Student: The target is a DUF493 domain-containing protein from Bacteroidota: METDTTEERLTRLLENQQWPLRYMFKFIVPNRDGNVDKVNQLMPSNGKLSYKHTPNLQYVSITCVAQMHSAEEIVGITSRVVAIPGAMAL

The starting nanobody, numbered sequentially, is: QVQLVESGGGLVQAGGSLRLSCAASGRTSSLNIMGWFRQAPGKEREFVAAIVLSIGLTYYADSVKGRFTISRDNAKNTVYLQMNSLKPEDTAVYYCAAGRRLLSILTAVGYDYWGQGTQVTVSS

Backbone model:
Amino acid sequence: METDTTEERLTRLLENQQWPLRYMFKFIVPNRDGNVDKVNQLMPSNGKLSYKHTPNLQYVSITCVAQMHSAEEIVGITSRVVAIPGAMAL
Amino acid sequence: QVQLVESGGGLVQAGGSLRLSCAASGRTSSLNIMGWFRQAPGKEREFVAAIVLSIGLTYYADSVKGRFTISRDNAKNTVYLQMNSLKPEDTAVYYCAAGRRLLSILTAVGYDYWGQGTQVTVSS
């Protein structure tokens, strides 16, 4: 449906899982303006974080593995991260 | 609001090459990403390649890395998938997809607009 948002589609994809589950967040952000710290502040407190720079150091790939309790938690975190200018969610 | 039209599919022998094209029309200024997915009979639609339109950053599925190249023309409304060293396992319907958000860019859920698909058949 043309009116569906990506967030709505992602929520529907995740709703039918058994909860809680281990979820892997993957983001790419521009390596500037404290963006890595901004992403870290949005991650679940019990998440296990890892980082990888692109070869030209312009971007940072951030991976966070955490136990999550609902589709809405996952989509909420993802939506807030992608609101950072230049951020991408994989 | 956006229409995607694929072309370039066909029958090719293993080891051969094909070039797929996807022309976007309509309100294309809202698009941030374009990509290719494929679906073989009895399988789920799978990610193949994507390009972030503003910066040209590309992503590939591991199964096609080194053999396929996604690119765009200077007019920025057409993307291409150059497929080299084709294998029978590459046989599928290939779909062009486009998205307004850079969210879930390696999965179908991240894409708002879809083409009708073009058949690629690789014979052994």

Tutor: All structures and effects here are computed predictions, with no measurements behind them.

Student: What does Ile55→Thr/Ile105→Thr/Val109→Asp do to the binder?

Tutor: Predicted affinity is far lower, with no reliable pose. In the starting template, Ile55 touches target Tyr59, Ile105 target Leu90, and Val109 target Arg9 and Leu10. Polar replacements probably weaken this packing, though their effects are inseparable.

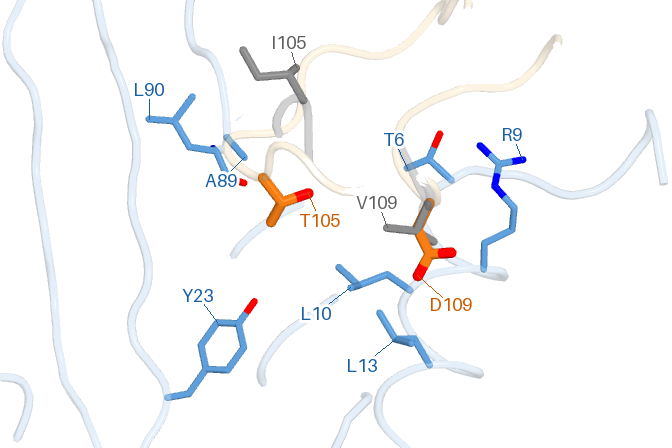
Val109→Asp/Ile105→Thr overlaid on the template pose near target Arg9, Leu10 and Leu90, with old side chains gray, new ones orange and target residues blue. Only one of the repeated predictions is pictured each time, with dashes for its possible hydrogen bonds; a bond that most other predictions lack is treated as absent in the text.

Student: And Val52→Lys/Leu103→Tyr/Gly110→Glu?

Tutor: This variant is predicted to bind far more weakly and cannot be placed confidently. Leu103 lies against the target's helices, while Val52 grazes target Met88 and Gly110 skims target Thr6 and Arg9. Charges may fit those margins poorly, but no mutation is isolated.

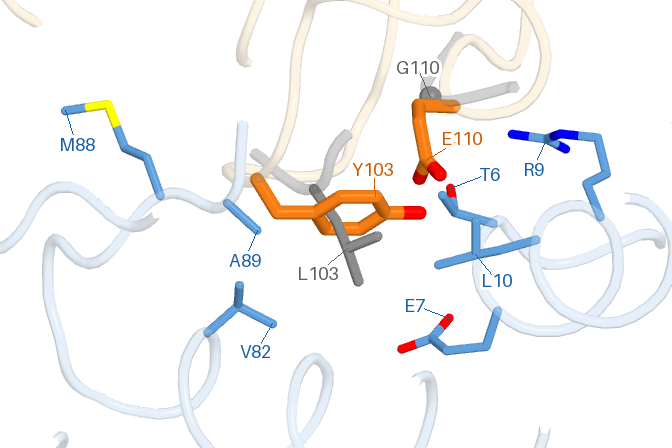
Leu103→Tyr/Gly110→Glu overlaid on the template pose near target Thr6, Arg9 and Val82.

Student: What about Ile105→Trp alone?

Tutor: The modelled interaction gets much weaker, leaving the pose uncertain. Ile105, in CDR3, pairs its backbone with target Ala89 and rests against target Leu90. An indole may be too bulky to preserve that pairing.

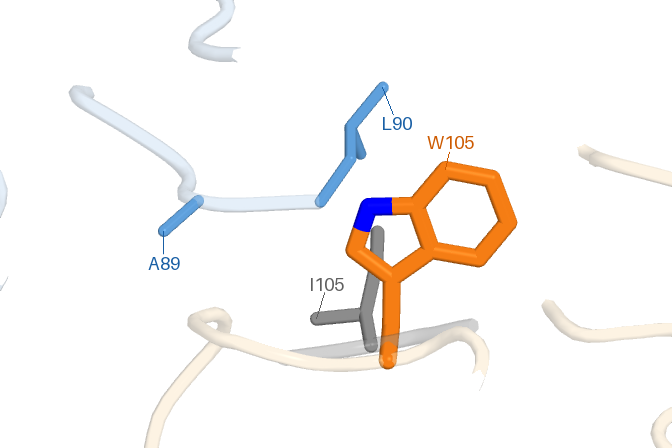
Ile105→Trp overlaid on the template pose beside target Ala89 and Leu90.

Student: How does Ile55→Asp fare?

Tutor: Predicted affinity is higher, and this becomes the template. In CDR2, packing against target Tyr59 gives way to a hydrogen bond, plausibly because a carboxylate suits the tyrosine hydroxyl. Binder Val52 and binder Tyr59 also settle against target Met88.

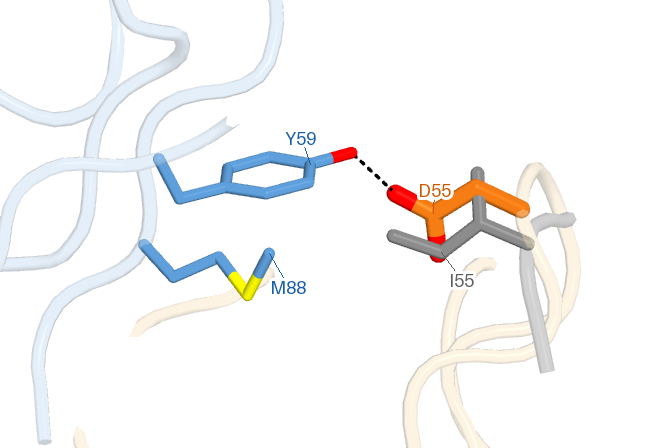
Ile55→Asp beside target Tyr59 and Met88.

Student: What happens with Gly99→Glu/Leu102→Arg/Leu106→Asp?

Tutor: Predicted affinity is much lower, and no dependable pose emerges. Gly99 has no steady contact, but Leu102 and Leu106 cover target Met88 and Leu90. Charged groups probably suit those hydrophobic partners poorly.

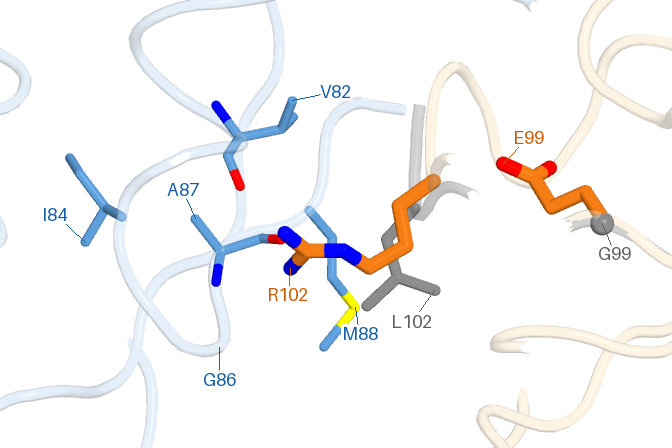
Gly99→Glu/Leu102→Arg overlaid on the template pose near target Ala87 and Met88.

Student: And Gly110→Arg?

Tutor: It is predicted to bind far more weakly, without a convincing placement. Gly110 only brushes target Thr6 and Arg9. Arginine might crowd them, repel Arg9 or disturb a turn that needs glycine.

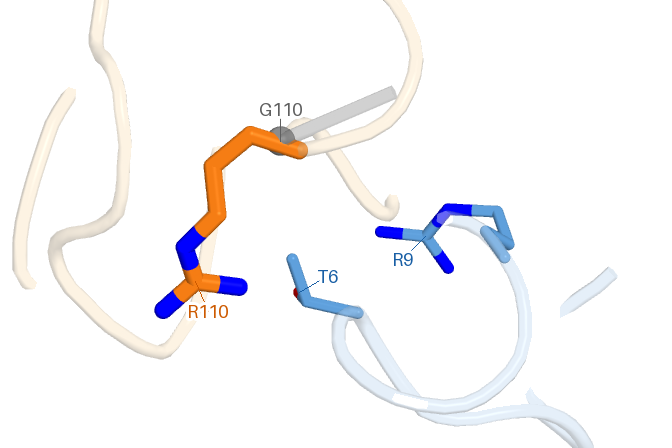
Gly110→Arg overlaid on the template pose near target Thr6 and Arg9.

Student: What does Asp112→Glu do?

Tutor: The modelled interaction gets weaker. The longer side chain hydrogen-bonds to target Thr6, but its salt bridge with target Arg9 becomes simple packing. Binder Tyr111 also loses its backbone hydrogen bond to that arginine.

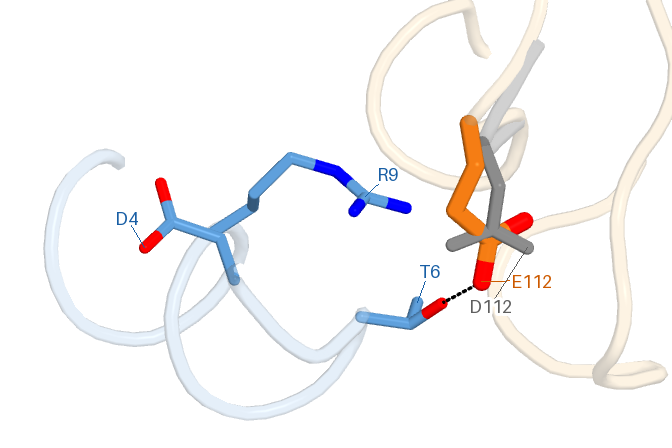
Asp112→Glu near target Asp4, Thr6 and Arg9.

Student: How about Tyr59→Met/Leu103→Tyr in the binder?

Tutor: This variant is predicted to bind more tightly and becomes the template. Tyr103 keeps leucine's contacts with target Thr6, Glu7, Thr78 and Val82, adding hydrogen bonds to target Ser79 and the Val75 backbone. Met59 gives up packing against target Ile28 and Met88, while binder Leu57 reaches Met88. The new hydroxyl plausibly drives the gain, though it is not isolated.

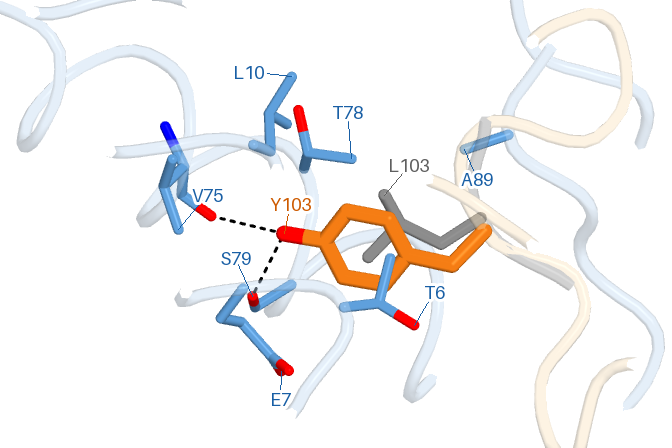
Leu103→Tyr among target Val75, Thr78 and Ser79.

Student: And Asn32→Lys/Arg100→His/Asp112→Glu?

Tutor: Predicted affinity is higher, so all three enter the template. Glu112 now bonds to target Thr6 while keeping the Arg9 salt bridge. Binder Leu57 reaches target Ile28, and Leu106 pairs backbones with target Leu90. Lys32 and His100 lack steady contacts, whereas Arg100 grazes target Thr3 and Asp4. Since Glu112 alone is unfavorable in the earlier template, context seems to matter.

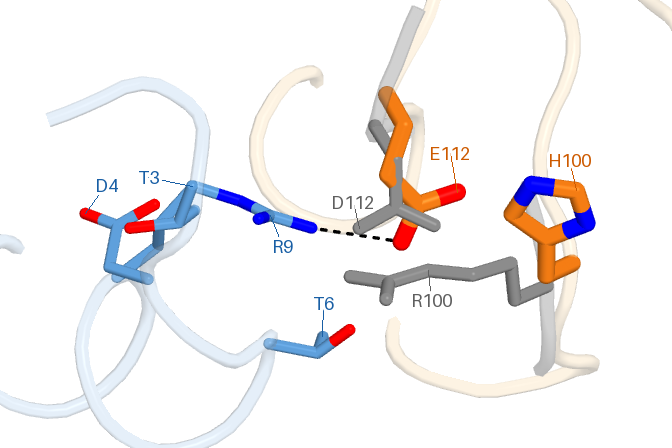
Arg100→His/Asp112→Glu near target Thr3, Asp4, Thr6 and Arg9.

Student: What about Ser104→Leu/Glu112→Asp?

Tutor: It is predicted to bind more weakly. Leu104 keeps the backbone bond to target Ala89 and touches target Leu10, but binder Val109 loses Leu10, suggesting competition. Asp112 drops the target Thr6 bond, and the newly gained Leu57 and Leu106 contacts disappear.

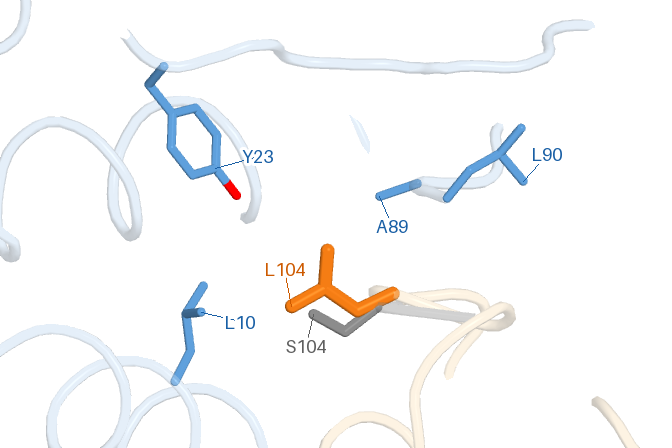
Ser104→Leu near target Leu10 and Ala89.

Student: How does Tyr103→Trp/Ile105→Thr do?

Tutor: The modelled interaction gets far weaker. Trp103 contacts the helices broadly but lacks tyrosine's hydrogen bonds. Thr105 shifts from target Leu90 to Met88, and binder Leu106 loses its backbone bond. Broader packing apparently cannot compensate.

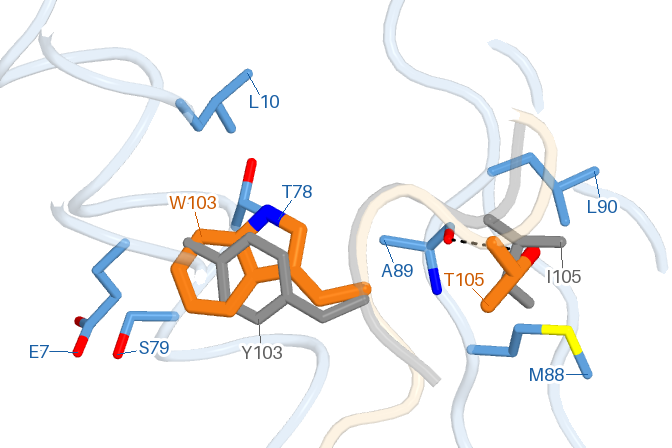
Tyr103→Trp/Ile105→Thr near target Ser79, Met88 and Leu90.

Student: And Leu102→Gly/Ser104→Thr?

Tutor: Predicted affinity is far lower. Both positions keep their backbone bonds to target Ala89, but glycine has no side chain to cover target Met88, which binder Leu57 also leaves. Thr104 takes over target Leu10 from binder Val109.

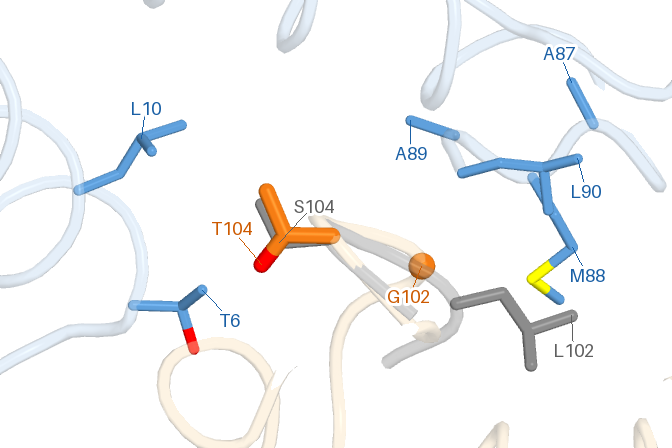
Leu102→Gly/Ser104→Thr near target Leu10, Met88 and Ala89.

Student: What comes of Ser104→Phe/Leu106→Ile/Gly110→Asp?

Tutor: Much weaker binding is predicted, with no trustworthy pose. Ser104 and Leu106 pair backbones with target Ala89 and Leu90. Added bulk, branching or the loss of glycine could each distort this loop.

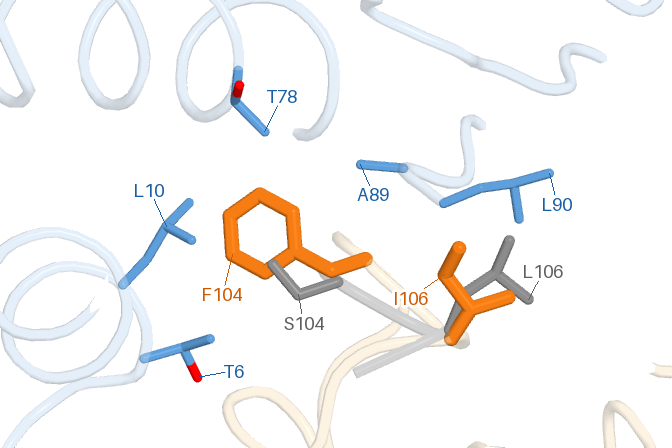
Ser104→Phe/Leu106→Ile overlaid on the template pose near target Leu10, Ala89 and Leu90.

Student: And Leu102→Tyr/Ser104→Met/Ile105→Val?

Tutor: The modelled interaction gets much weaker. All three keep their contacts, and Met104 adds target Leu10 and Leu90. Binder Val109 loses target Leu10 and Leu57 loses target Ile28, but that hardly explains so large a drop.

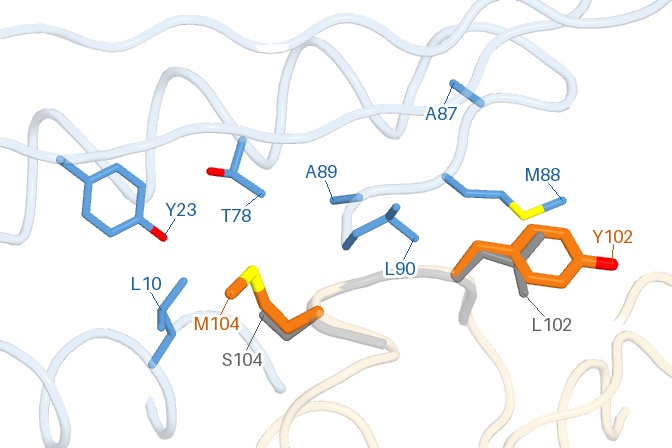
Leu102→Tyr/Ser104→Met near target Leu10, Met88 and Leu90.

Student: What about Asp55→Ile/Glu112→Asp?

Tutor: Predicted affinity is about unchanged, and the template stays. Ile55 returns to packing against target Tyr59, Asp112 keeps only the target Arg9 salt bridge, and binder Val52 leaves target Met88. The lost hydrogen bonds seem dispensable here.

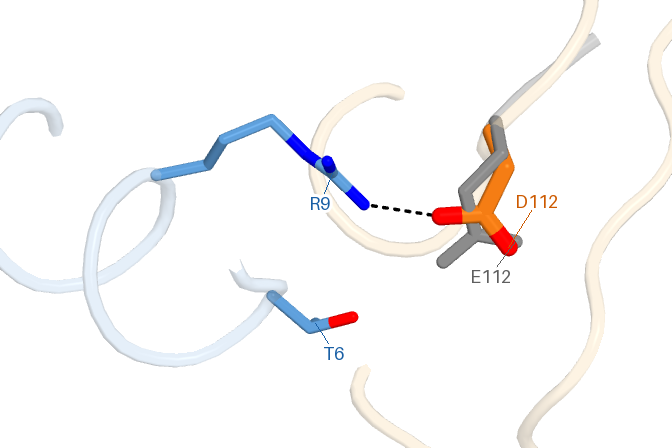
Glu112→Asp beside target Thr6 and Arg9.

Student: How does Tyr103→His fare?

Tutor: It is predicted to bind more weakly. Histidine still hydrogen-bonds to target Ser79, but loses the bond to target Val75 and packing against Glu7 and Ser79. The smaller ring probably cannot reach as far.

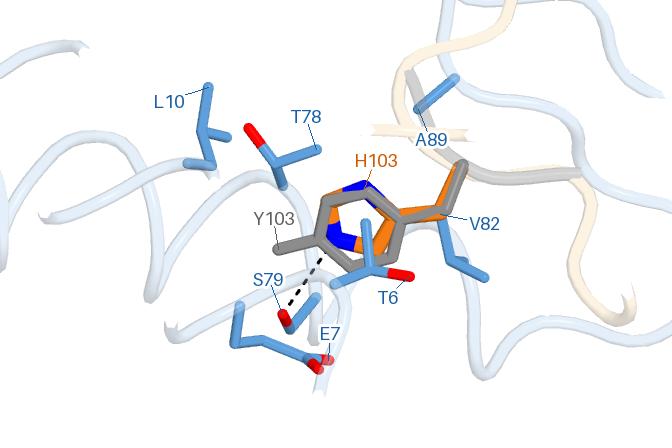
Tyr103→His among target Glu7, Thr78, Ser79 and Val82.

Student: And Tyr103→Gln/Leu106→Arg/Val109→Leu?

Tutor: Predicted affinity is far lower, and the placement is unresolved. The variant removes the ring from the helices, puts charge beside target Leu90 and enlarges a residue fitted against target Arg9, Leu10 and Leu13. Any of these could contribute.

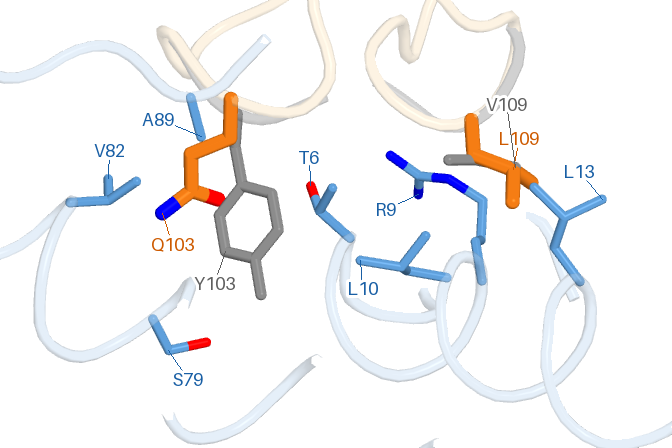
Tyr103→Gln/Val109→Leu overlaid on the template pose near target Arg9, Leu13 and Ser79.

Student: What does Asp55→Leu/Tyr111→Trp do?

Tutor: The modelled interaction gets far weaker. Leu55 touches target Tyr59 without a hydrogen bond, and Trp111, like tyrosine, only grazes target Arg9. Binder Glu112 loses its salt bridge, while Val52 and Leu57 lose packing. Since isoleucine is tolerated at 55, Trp111 is the likelier cause.

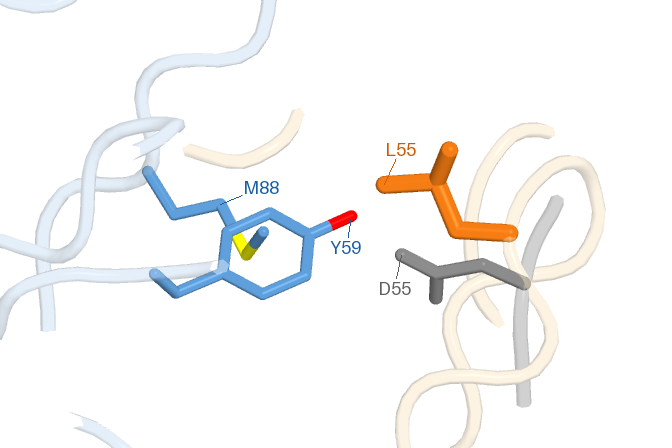
Asp55→Leu beside target Tyr59 and Met88.

Student: And Ser104→Thr/Glu112→Asp?

Tutor: Predicted affinity is lower. Thr104 keeps its backbone bond and adds contact with target Leu10, while Asp112 holds target Arg9 but loses Thr6. Aspartate is tolerated alongside Ile55, so suspicion falls on the larger residue at 104.

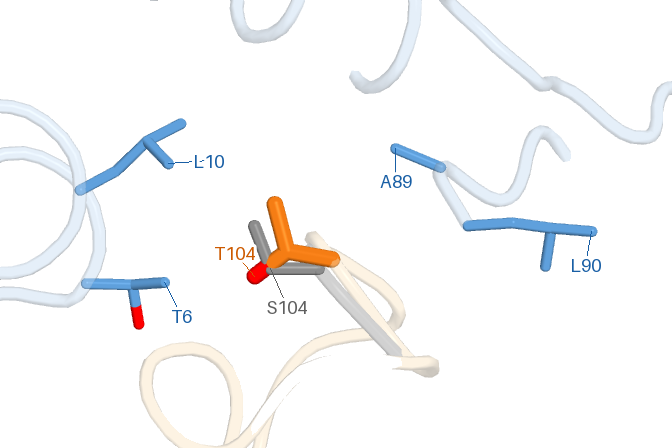
Ser104→Thr near target Leu10, Ala89 and Leu90.

Student: Which design is best overall?

Tutor: The template carrying Asn32→Lys/Ile55→Asp/Tyr59→Met/Arg100→His/Leu103→Tyr/Asp112→Glu. It has a confidently modelled interface and is predicted to bind far more tightly than the start: QVQLVESGGGLVQAGGSLRLSCAASGRTSSLKIMGWFRQAPGKEREFVAAIVLSDGLTMYADSVKGRFTISRDNAKNTVYLQMNSLKPEDTAVYYCAAGHRLYSILTAVGYEYWGQGTQVTVSS

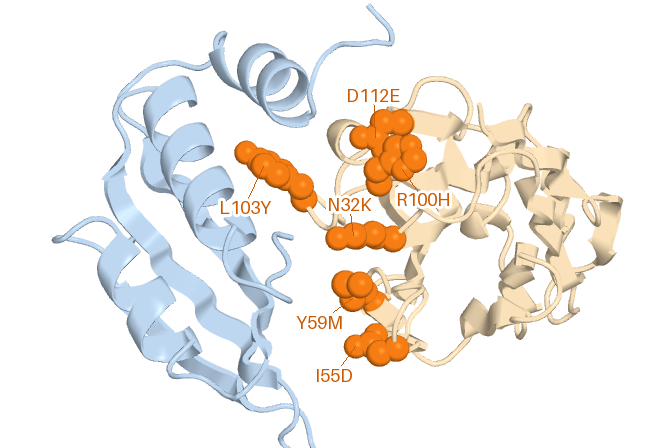
The final complex, with the target pale blue, the binder pale orange and side chains that differ from the start as orange spheres.

Student: What does this target want from a binder?

Tutor: The predictions favor a CDR3 whose backbone at 102 and 104 to 106 pairs with target Ala89 and Leu90. Moderately sized hydrophobic side chains support it: binder Leu102 against target Met88, Ile105 and Leu106 against target Leu90, and Val109 against the helix carrying target Leu10. At binder 103 they favor tyrosine, which combines packing with hydrogen bonds, and at 112 an acid that keeps the salt bridge to target Arg9. In CDR2, Leu57 covers target Ile28 and Met88, and Asp55 suits target Tyr59, though its advantage seems to depend on context.

They disfavor tryptophan at binder 105, histidine at 103 and arginine at 110. Variants that enlarge Ser104, put an acid at 110 or bring charge into the hydrophobic CDR3 positions also fare poorly, although that evidence comes only from combined mutations.